Reading the interface of a minibinder for a PadR regulator

The surface this binder covers belongs to a PadR family transcriptional regulator from Halobacteriales. It spans several helices and nearby loops, mixing hydrophobic side chains with exposed backbone and many acidic groups. The binder is a helical protein of 86 residues. All structures and binding outcomes here are computed, and none has been tested by experiment.

Target sequence: MPDLTALQRDILFAVAGLDSPNGQEIRRELAETQGRNVLSGHIYITLGQLVDKGLITKRARDGRSNEYSLTDRGDRWLRDRLQWEDAYVSLKRVEGV

Starting binder: MSLSSSDKRELREMARLVRTFGRRLREFEKRGGDDEEAAEDLLAQMEKHRKRFRKMAKKSKFGQILLTRSHYYRSLARRYLRRARQ

Each candidate mutates the current lead, initially the starting binder, and replaces it only if predicted binding improves.

What happens with H71Y, in the binder's third helix?

Prediction: The modelled interaction gets much stronger, and this candidate becomes the current lead. His71 lies against the target's Phe13 and Gly17 and hydrogen-bonds to its Glu29. Tyrosine keeps these contacts and adds Ala14, while binder Arg69 gains a salt bridge to target Glu85. The longer side chain probably fills the site better while still offering a hydrogen-bond donor.

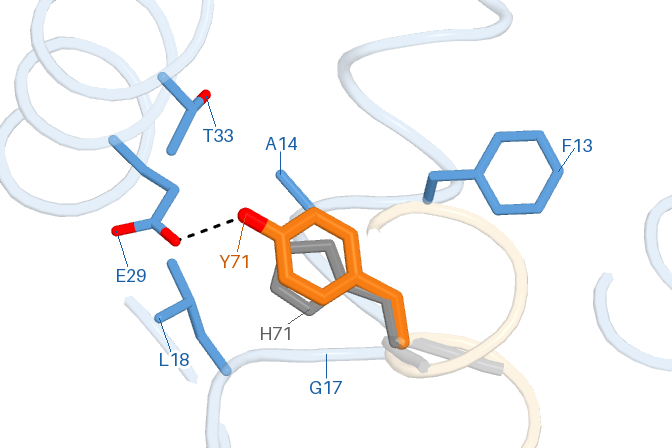
H71Y near the target's Phe13, Ala14, Gly17 and Glu29, with the old side chain gray, the new one orange and target residues blue. These views use one predicted model apiece and draw its polar contacts as dashes; the discussion ignores those that don't recur across predictions.

How does the binder fare with L3F near its N-terminus and R78H in the third helix?

Prediction: Computed binding goes down. Phe3 loses leucine's contact with target Val97. Arg78 hydrogen-bonds to the target backbone at Ala16 and Leu18 and forms a salt bridge with Asp19, whereas histidine merely rests against Asp19. A shorter, mostly neutral side chain seems a poor substitute, though either mutation could contribute.

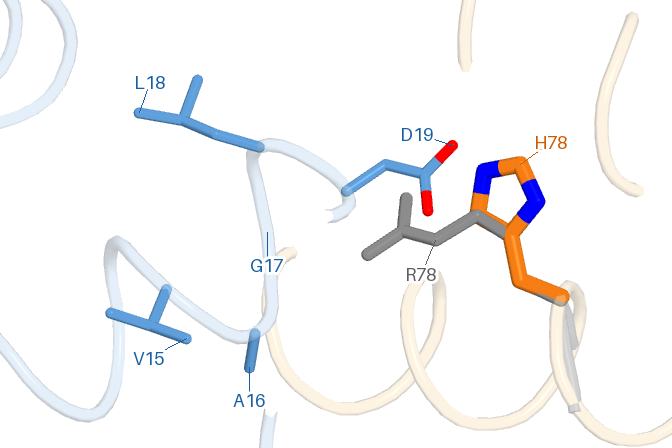
R78H beside the target's Ala16, Leu18 and Asp19.

What follows from R19H in the first helix with R69E in the third?

Prediction: This pair makes predicted binding weaker. His19 still meets target Lys92 but loses arginine's contacts with Leu91, including a backbone hydrogen bond. Glu69 touches the target's Leu82 and Leu91 but gives up the salt bridges to Glu85 and Asp86. Placing an acid beside those acids is a plausible cost, although it is not tested alone.

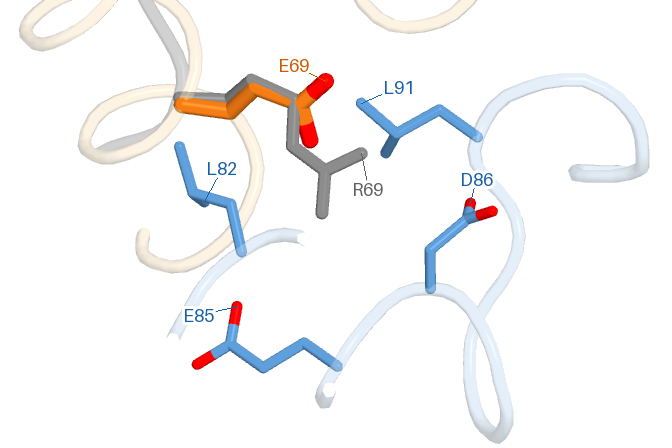
R69E among the target's Leu82, Glu85, Asp86 and Leu91.

Suppose the first helix takes R12D and the third takes R78E?

Prediction: Computed binding goes down sharply. Asp12 retains the contact with target Val94. Glu78, however, loses arginine's backbone hydrogen bonds and puts a negative charge near target Asp19, where there was a salt bridge. Binder Arg69 also lets go of target Glu85. Repulsion likely matters, as may the pair's overall shift toward negative charge against an acidic surface.

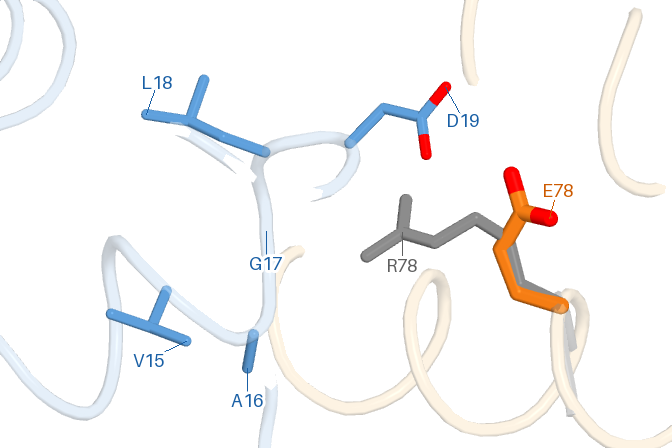
R78E with the target's Ala16, Leu18 and Asp19.

What does R79E do on its own, late in the third helix?

Prediction: The modelled interaction gets weaker. The binder's Arg79 forms a salt bridge with target Asp75, while glutamate finds no lasting partner. This single mutation suggests that the positive charge is useful here.

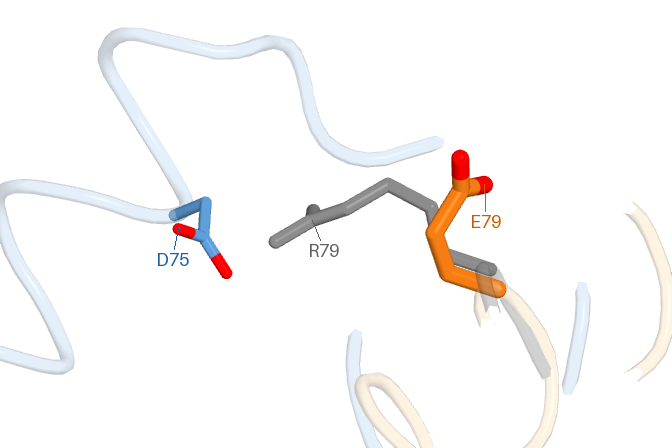
R79E opposite the target's Asp75.

How about A15E in the first helix, together with F62N early in the third?

Prediction: Predicted binding is weaker. Ala15 only grazes the target, and glutamate makes fuller contact with its Leu91. Phe62 covers the target's Val89, Leu91, Val94 and Val97, of which asparagine keeps only Val94. Binder Val18 and Arg19 also stop resting on target Leu91. A small polar group probably covers this hydrophobic patch poorly, though Glu15 may share the cost.

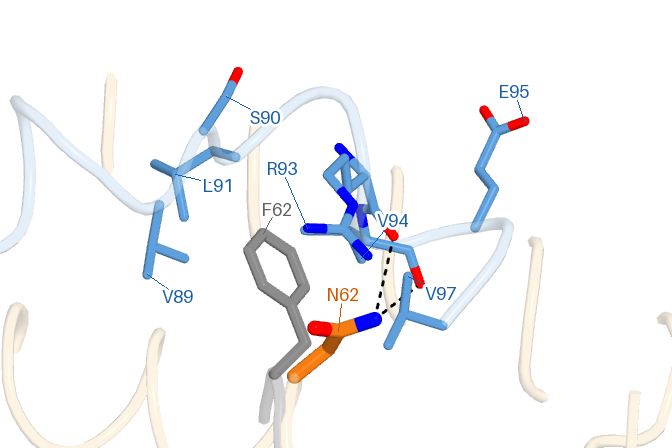
F62N facing the target's Val89, Leu91, Val94 and Val97.

Where do F62M and Y72W, both in the third helix, take the design?

Prediction: Down goes computed binding. Methionine holds the target's Val89 and Val94 but misses Leu91 and Val97. Tryptophan keeps tyrosine's contacts with the target's Asp75, Leu78, Arg79 and Leu82, without the hydrogen bond to Asp75. Reduced coverage at 62 or extra bulk at 72 could be responsible.

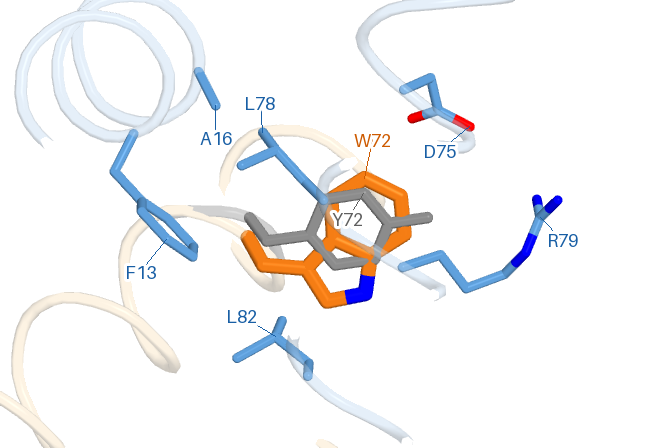
Y72W near the target's Asp75, Leu78, Arg79 and Leu82.

What comes of L3I in the N-terminal loop with Y72H in the third helix?

Prediction: The modelled interaction gets far weaker. Ile3 loses touch with target Val97. His72 preserves the hydrogen bond to target Asp75, so that bond is not enough to sustain the interface. Binder Tyr71 slips from the target's Phe13 and Ala14, and binder Arg69 from Glu85. Histidine may be too polar for the neighbouring target leucines, but the mutations cannot be separated.

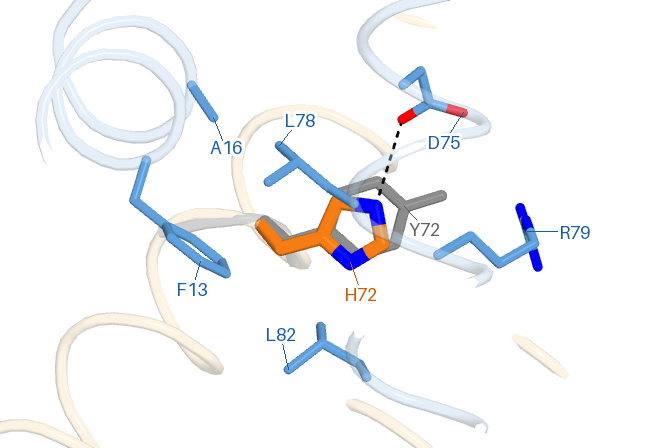
Y72H alongside the target's Phe13, Asp75, Leu78 and Leu82.

What is the effect of R69H alone, in the third helix?

Prediction: Predicted binding is much weaker. Histidine touches the target's Leu82 and Glu85 and hydrogen-bonds to Asp86, but arginine's salt bridges to those acids disappear. Taken with the earlier glutamate, this suggests that the site needs a long, positively charged side chain.

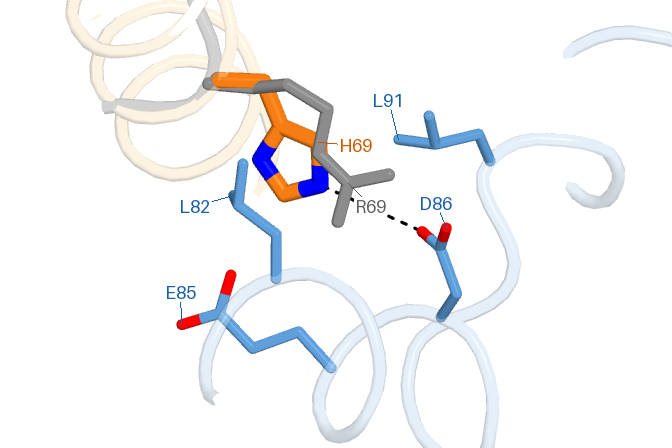
R69H next to the target's Leu82, Glu85 and Asp86.

One position earlier, what does T68N bring?

Prediction: Computed binding goes up, and the current lead now includes Asn68. Both threonine and asparagine sit against target Phe13, so the local contact does not explain the gain. Nearby, binder Arg69 adds a hydrogen bond to the backbone of target Leu82, which binder Tyr73 now touches. Binder Val18 and Arg19 lose contacts around target Leu91, so a small repositioning may be involved.

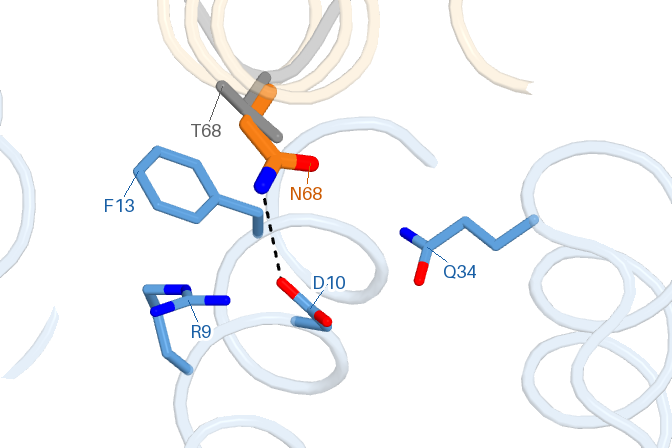
T68N beside the target's Phe13, with Arg9, Asp10 and Gln34 also drawn.

What results from K58R in the second helix plus Y72V in the third?

Prediction: The modelled interaction gets stronger, so both mutations carry forward. Lys58 touches only target Thr33; Arg58 extends over Gln34 and Gly35 too, and its backbone hydrogen-bonds to that of Thr33. Val72 gives up the target's Asp75 and Arg79 but keeps Phe13, Leu78 and Leu82, which suit a compact hydrophobic group. Tyrosine's hydrogen bond appears dispensable here, although neither mutation can be credited alone.

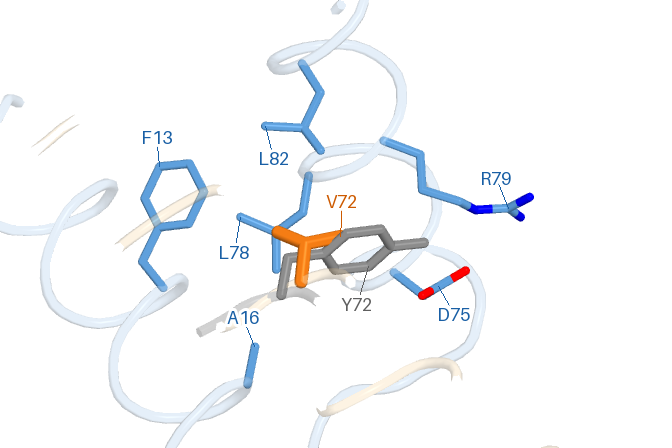
Y72V among the target's Phe13, Leu78 and Leu82.

How do R54K in the second helix and F62E in the third compare with the current lead?

Prediction: Together they leave predicted binding weaker. Lysine preserves arginine's salt bridges to the target's Glu29 and Glu32. Glu62 keeps target Val94 but loses Val89 and Leu91. Position 62 is the likelier cause, since a charged group matches that hydrophobic patch poorly, but it is not isolated.

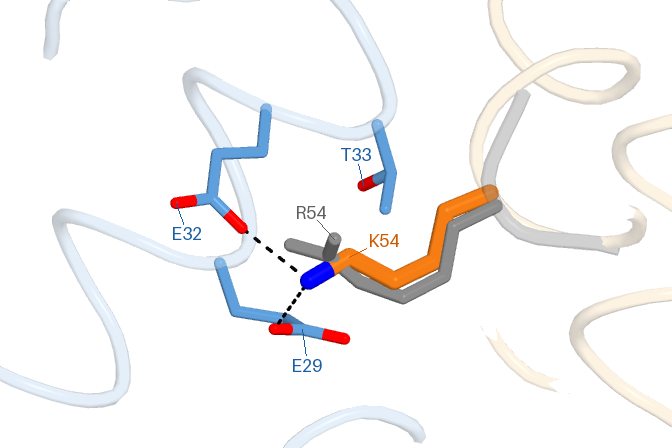
R54K facing the target's Glu29, Glu32 and Thr33.

What about L76I, in the third helix?

Prediction: Computed binding stays about level, and Leu76 remains. Either side chain leans on target Arg79, suggesting that the position of the branch matters little. A new salt bridge from binder Glu29 to that arginine brings no clear benefit.

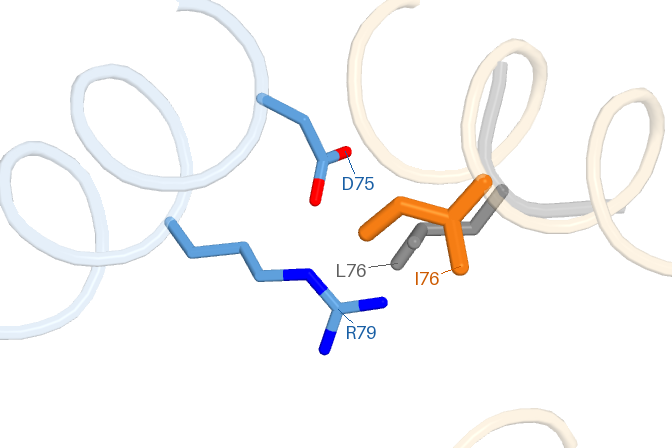
L76I near the target's Asp75 and Arg79.

How does the interface respond to Q64M, early in the third helix?

Prediction: Predicted binding is weaker. Glutamine touches target Gln34, and methionine adds Thr33, while binder Arg58 trades target Gly35 for Glu32. These contacts offer no clear explanation, though a polar side chain may suit this polar spot better.

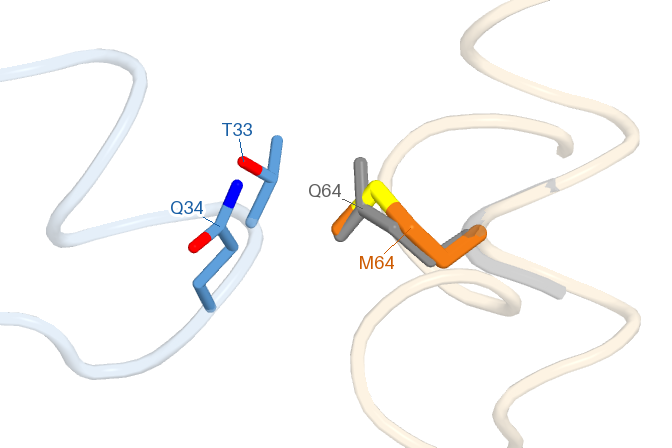
Q64M against the target's Thr33 and Gln34.

And if Q64N is combined with A15R in the first helix?

Prediction: The modelled interaction is essentially unchanged, so neither mutation is kept. Arg15, like alanine, only brushes the target's tail. Asn64 exchanges glutamine's contact with target Gln34 for faint contact with Thr33 and Gln34. Both positions seem tolerant of these residues, unless their effects cancel.

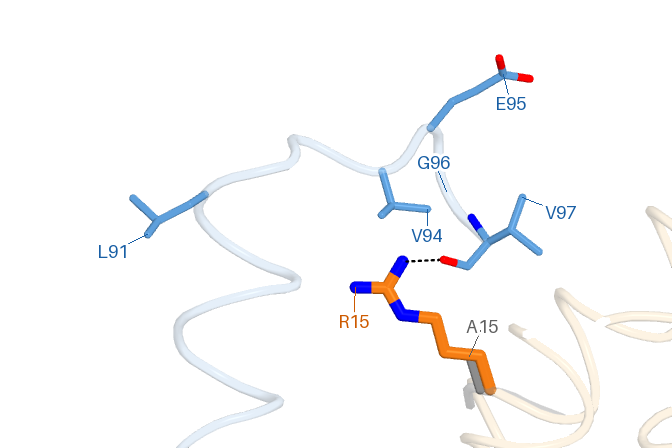
A15R near the target's Leu91, Val94 and Glu95.

What happens with Y80L, toward the end of the third helix?

Prediction: Computed binding goes down. Neither side chain makes consistent contact with the target, so the interface contacts do not explain this. An effect on the binder's own fold is possible.

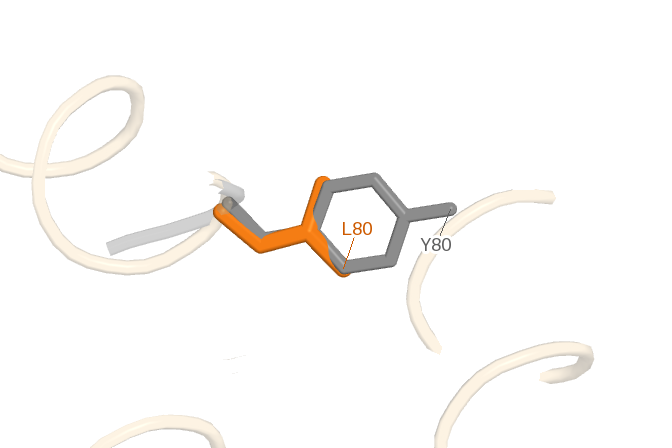
Y80L, with no target residue close enough to be drawn.

What does the third helix make of S75G?

Prediction: The modelled interaction gets weaker. Serine rests against target Ala16, which glycine hardly reaches. Binder Arg58 also loses its backbone hydrogen bond to target Thr33. Removing the side chain probably leaves a gap, and glycine's flexibility tends to destabilize helices.

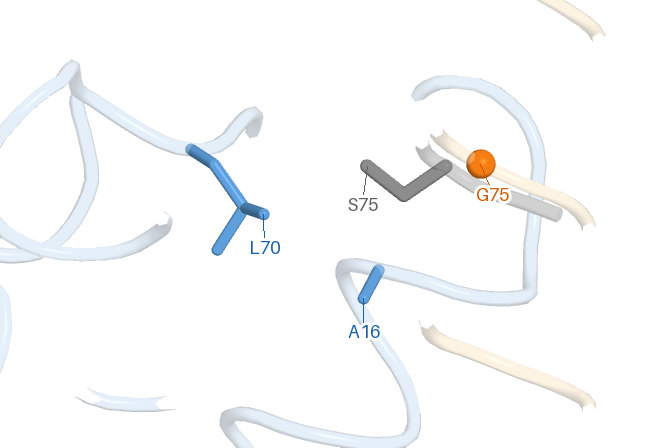
S75G with the target's Ala16 and Leu70.

Where does Y71W, in the same helix, leave the design?

Prediction: Predicted binding is weaker. In the current lead, Tyr71 touches the target's Gly17 and hydrogen-bonds to Glu29. Tryptophan adds Phe13 and Ala14 but loses that bond. Binder Arg58 and Arg74 also lose hydrogen bonds to the target backbone. Tyrosine seems to balance size and polar reach better than either histidine or tryptophan.

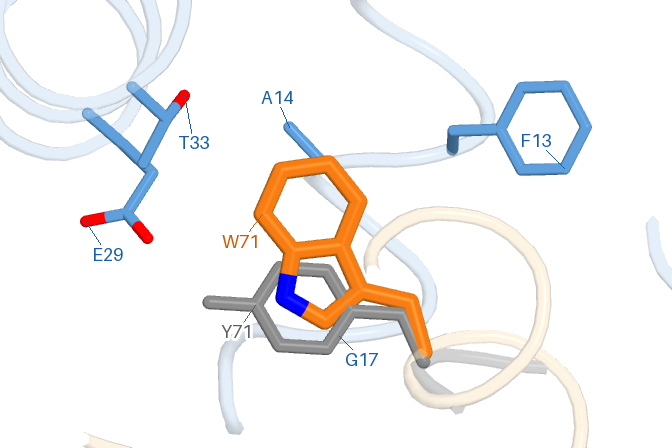
Y71W among the target's Phe13, Ala14, Gly17 and Glu29.

The best design overall carries K58R, T68N, H71Y and Y72V. Its predicted binding is much stronger than the starting binder's, and its interface is modelled with confidence.

Final binder: MSLSSSDKRELREMARLVRTFGRRLREFEKRGGDDEEAAEDLLAQMEKHRKRFRKMARKSKFGQILLNRSYVYRSLARRYLRRARQ

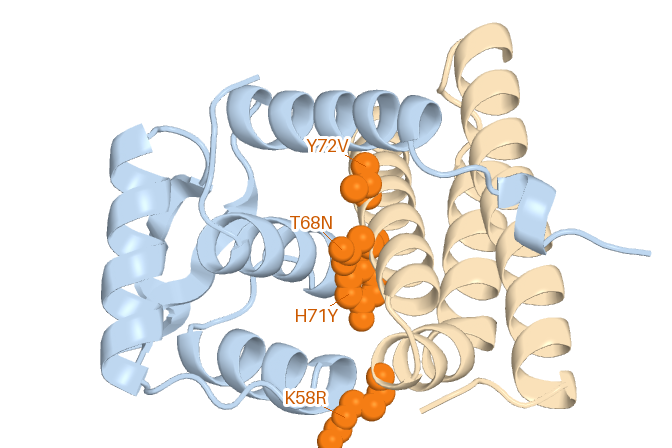
The whole final complex, with the target pale blue, the binder pale orange and side chains that differ from the start as orange spheres.

What does this target want from a binder? The predictions favor a third helix that sets positive charges against the target's acids: Arg69 against Glu85 and Asp86, Arg78 against Asp19 and nearby backbone, and Arg79 against Asp75. From the second helix, binder Arg54 pairs with the target's Glu29 and Glu32, and Arg58 lies along its Thr33 to Gly35.

Between the charges, they favor tyrosine at binder position 71, bonded to target Glu29, with asparagine at 68 and a small side chain such as serine at 75. Binder Phe62 covers the target's Val89, Leu91 and Val94, and Val72 meets its Phe13, Leu78 and Leu82, though the evidence for these, as for Arg58 and Arg78, comes from paired mutations.

They disfavor acids or histidine in place of the arginines facing acidic sites, polar residues at 62, methionine at 64, tryptophan at 71, glycine at 75 and leucine at 80. Across these models, matching charge and shape appears to matter more than simply touching more of the target.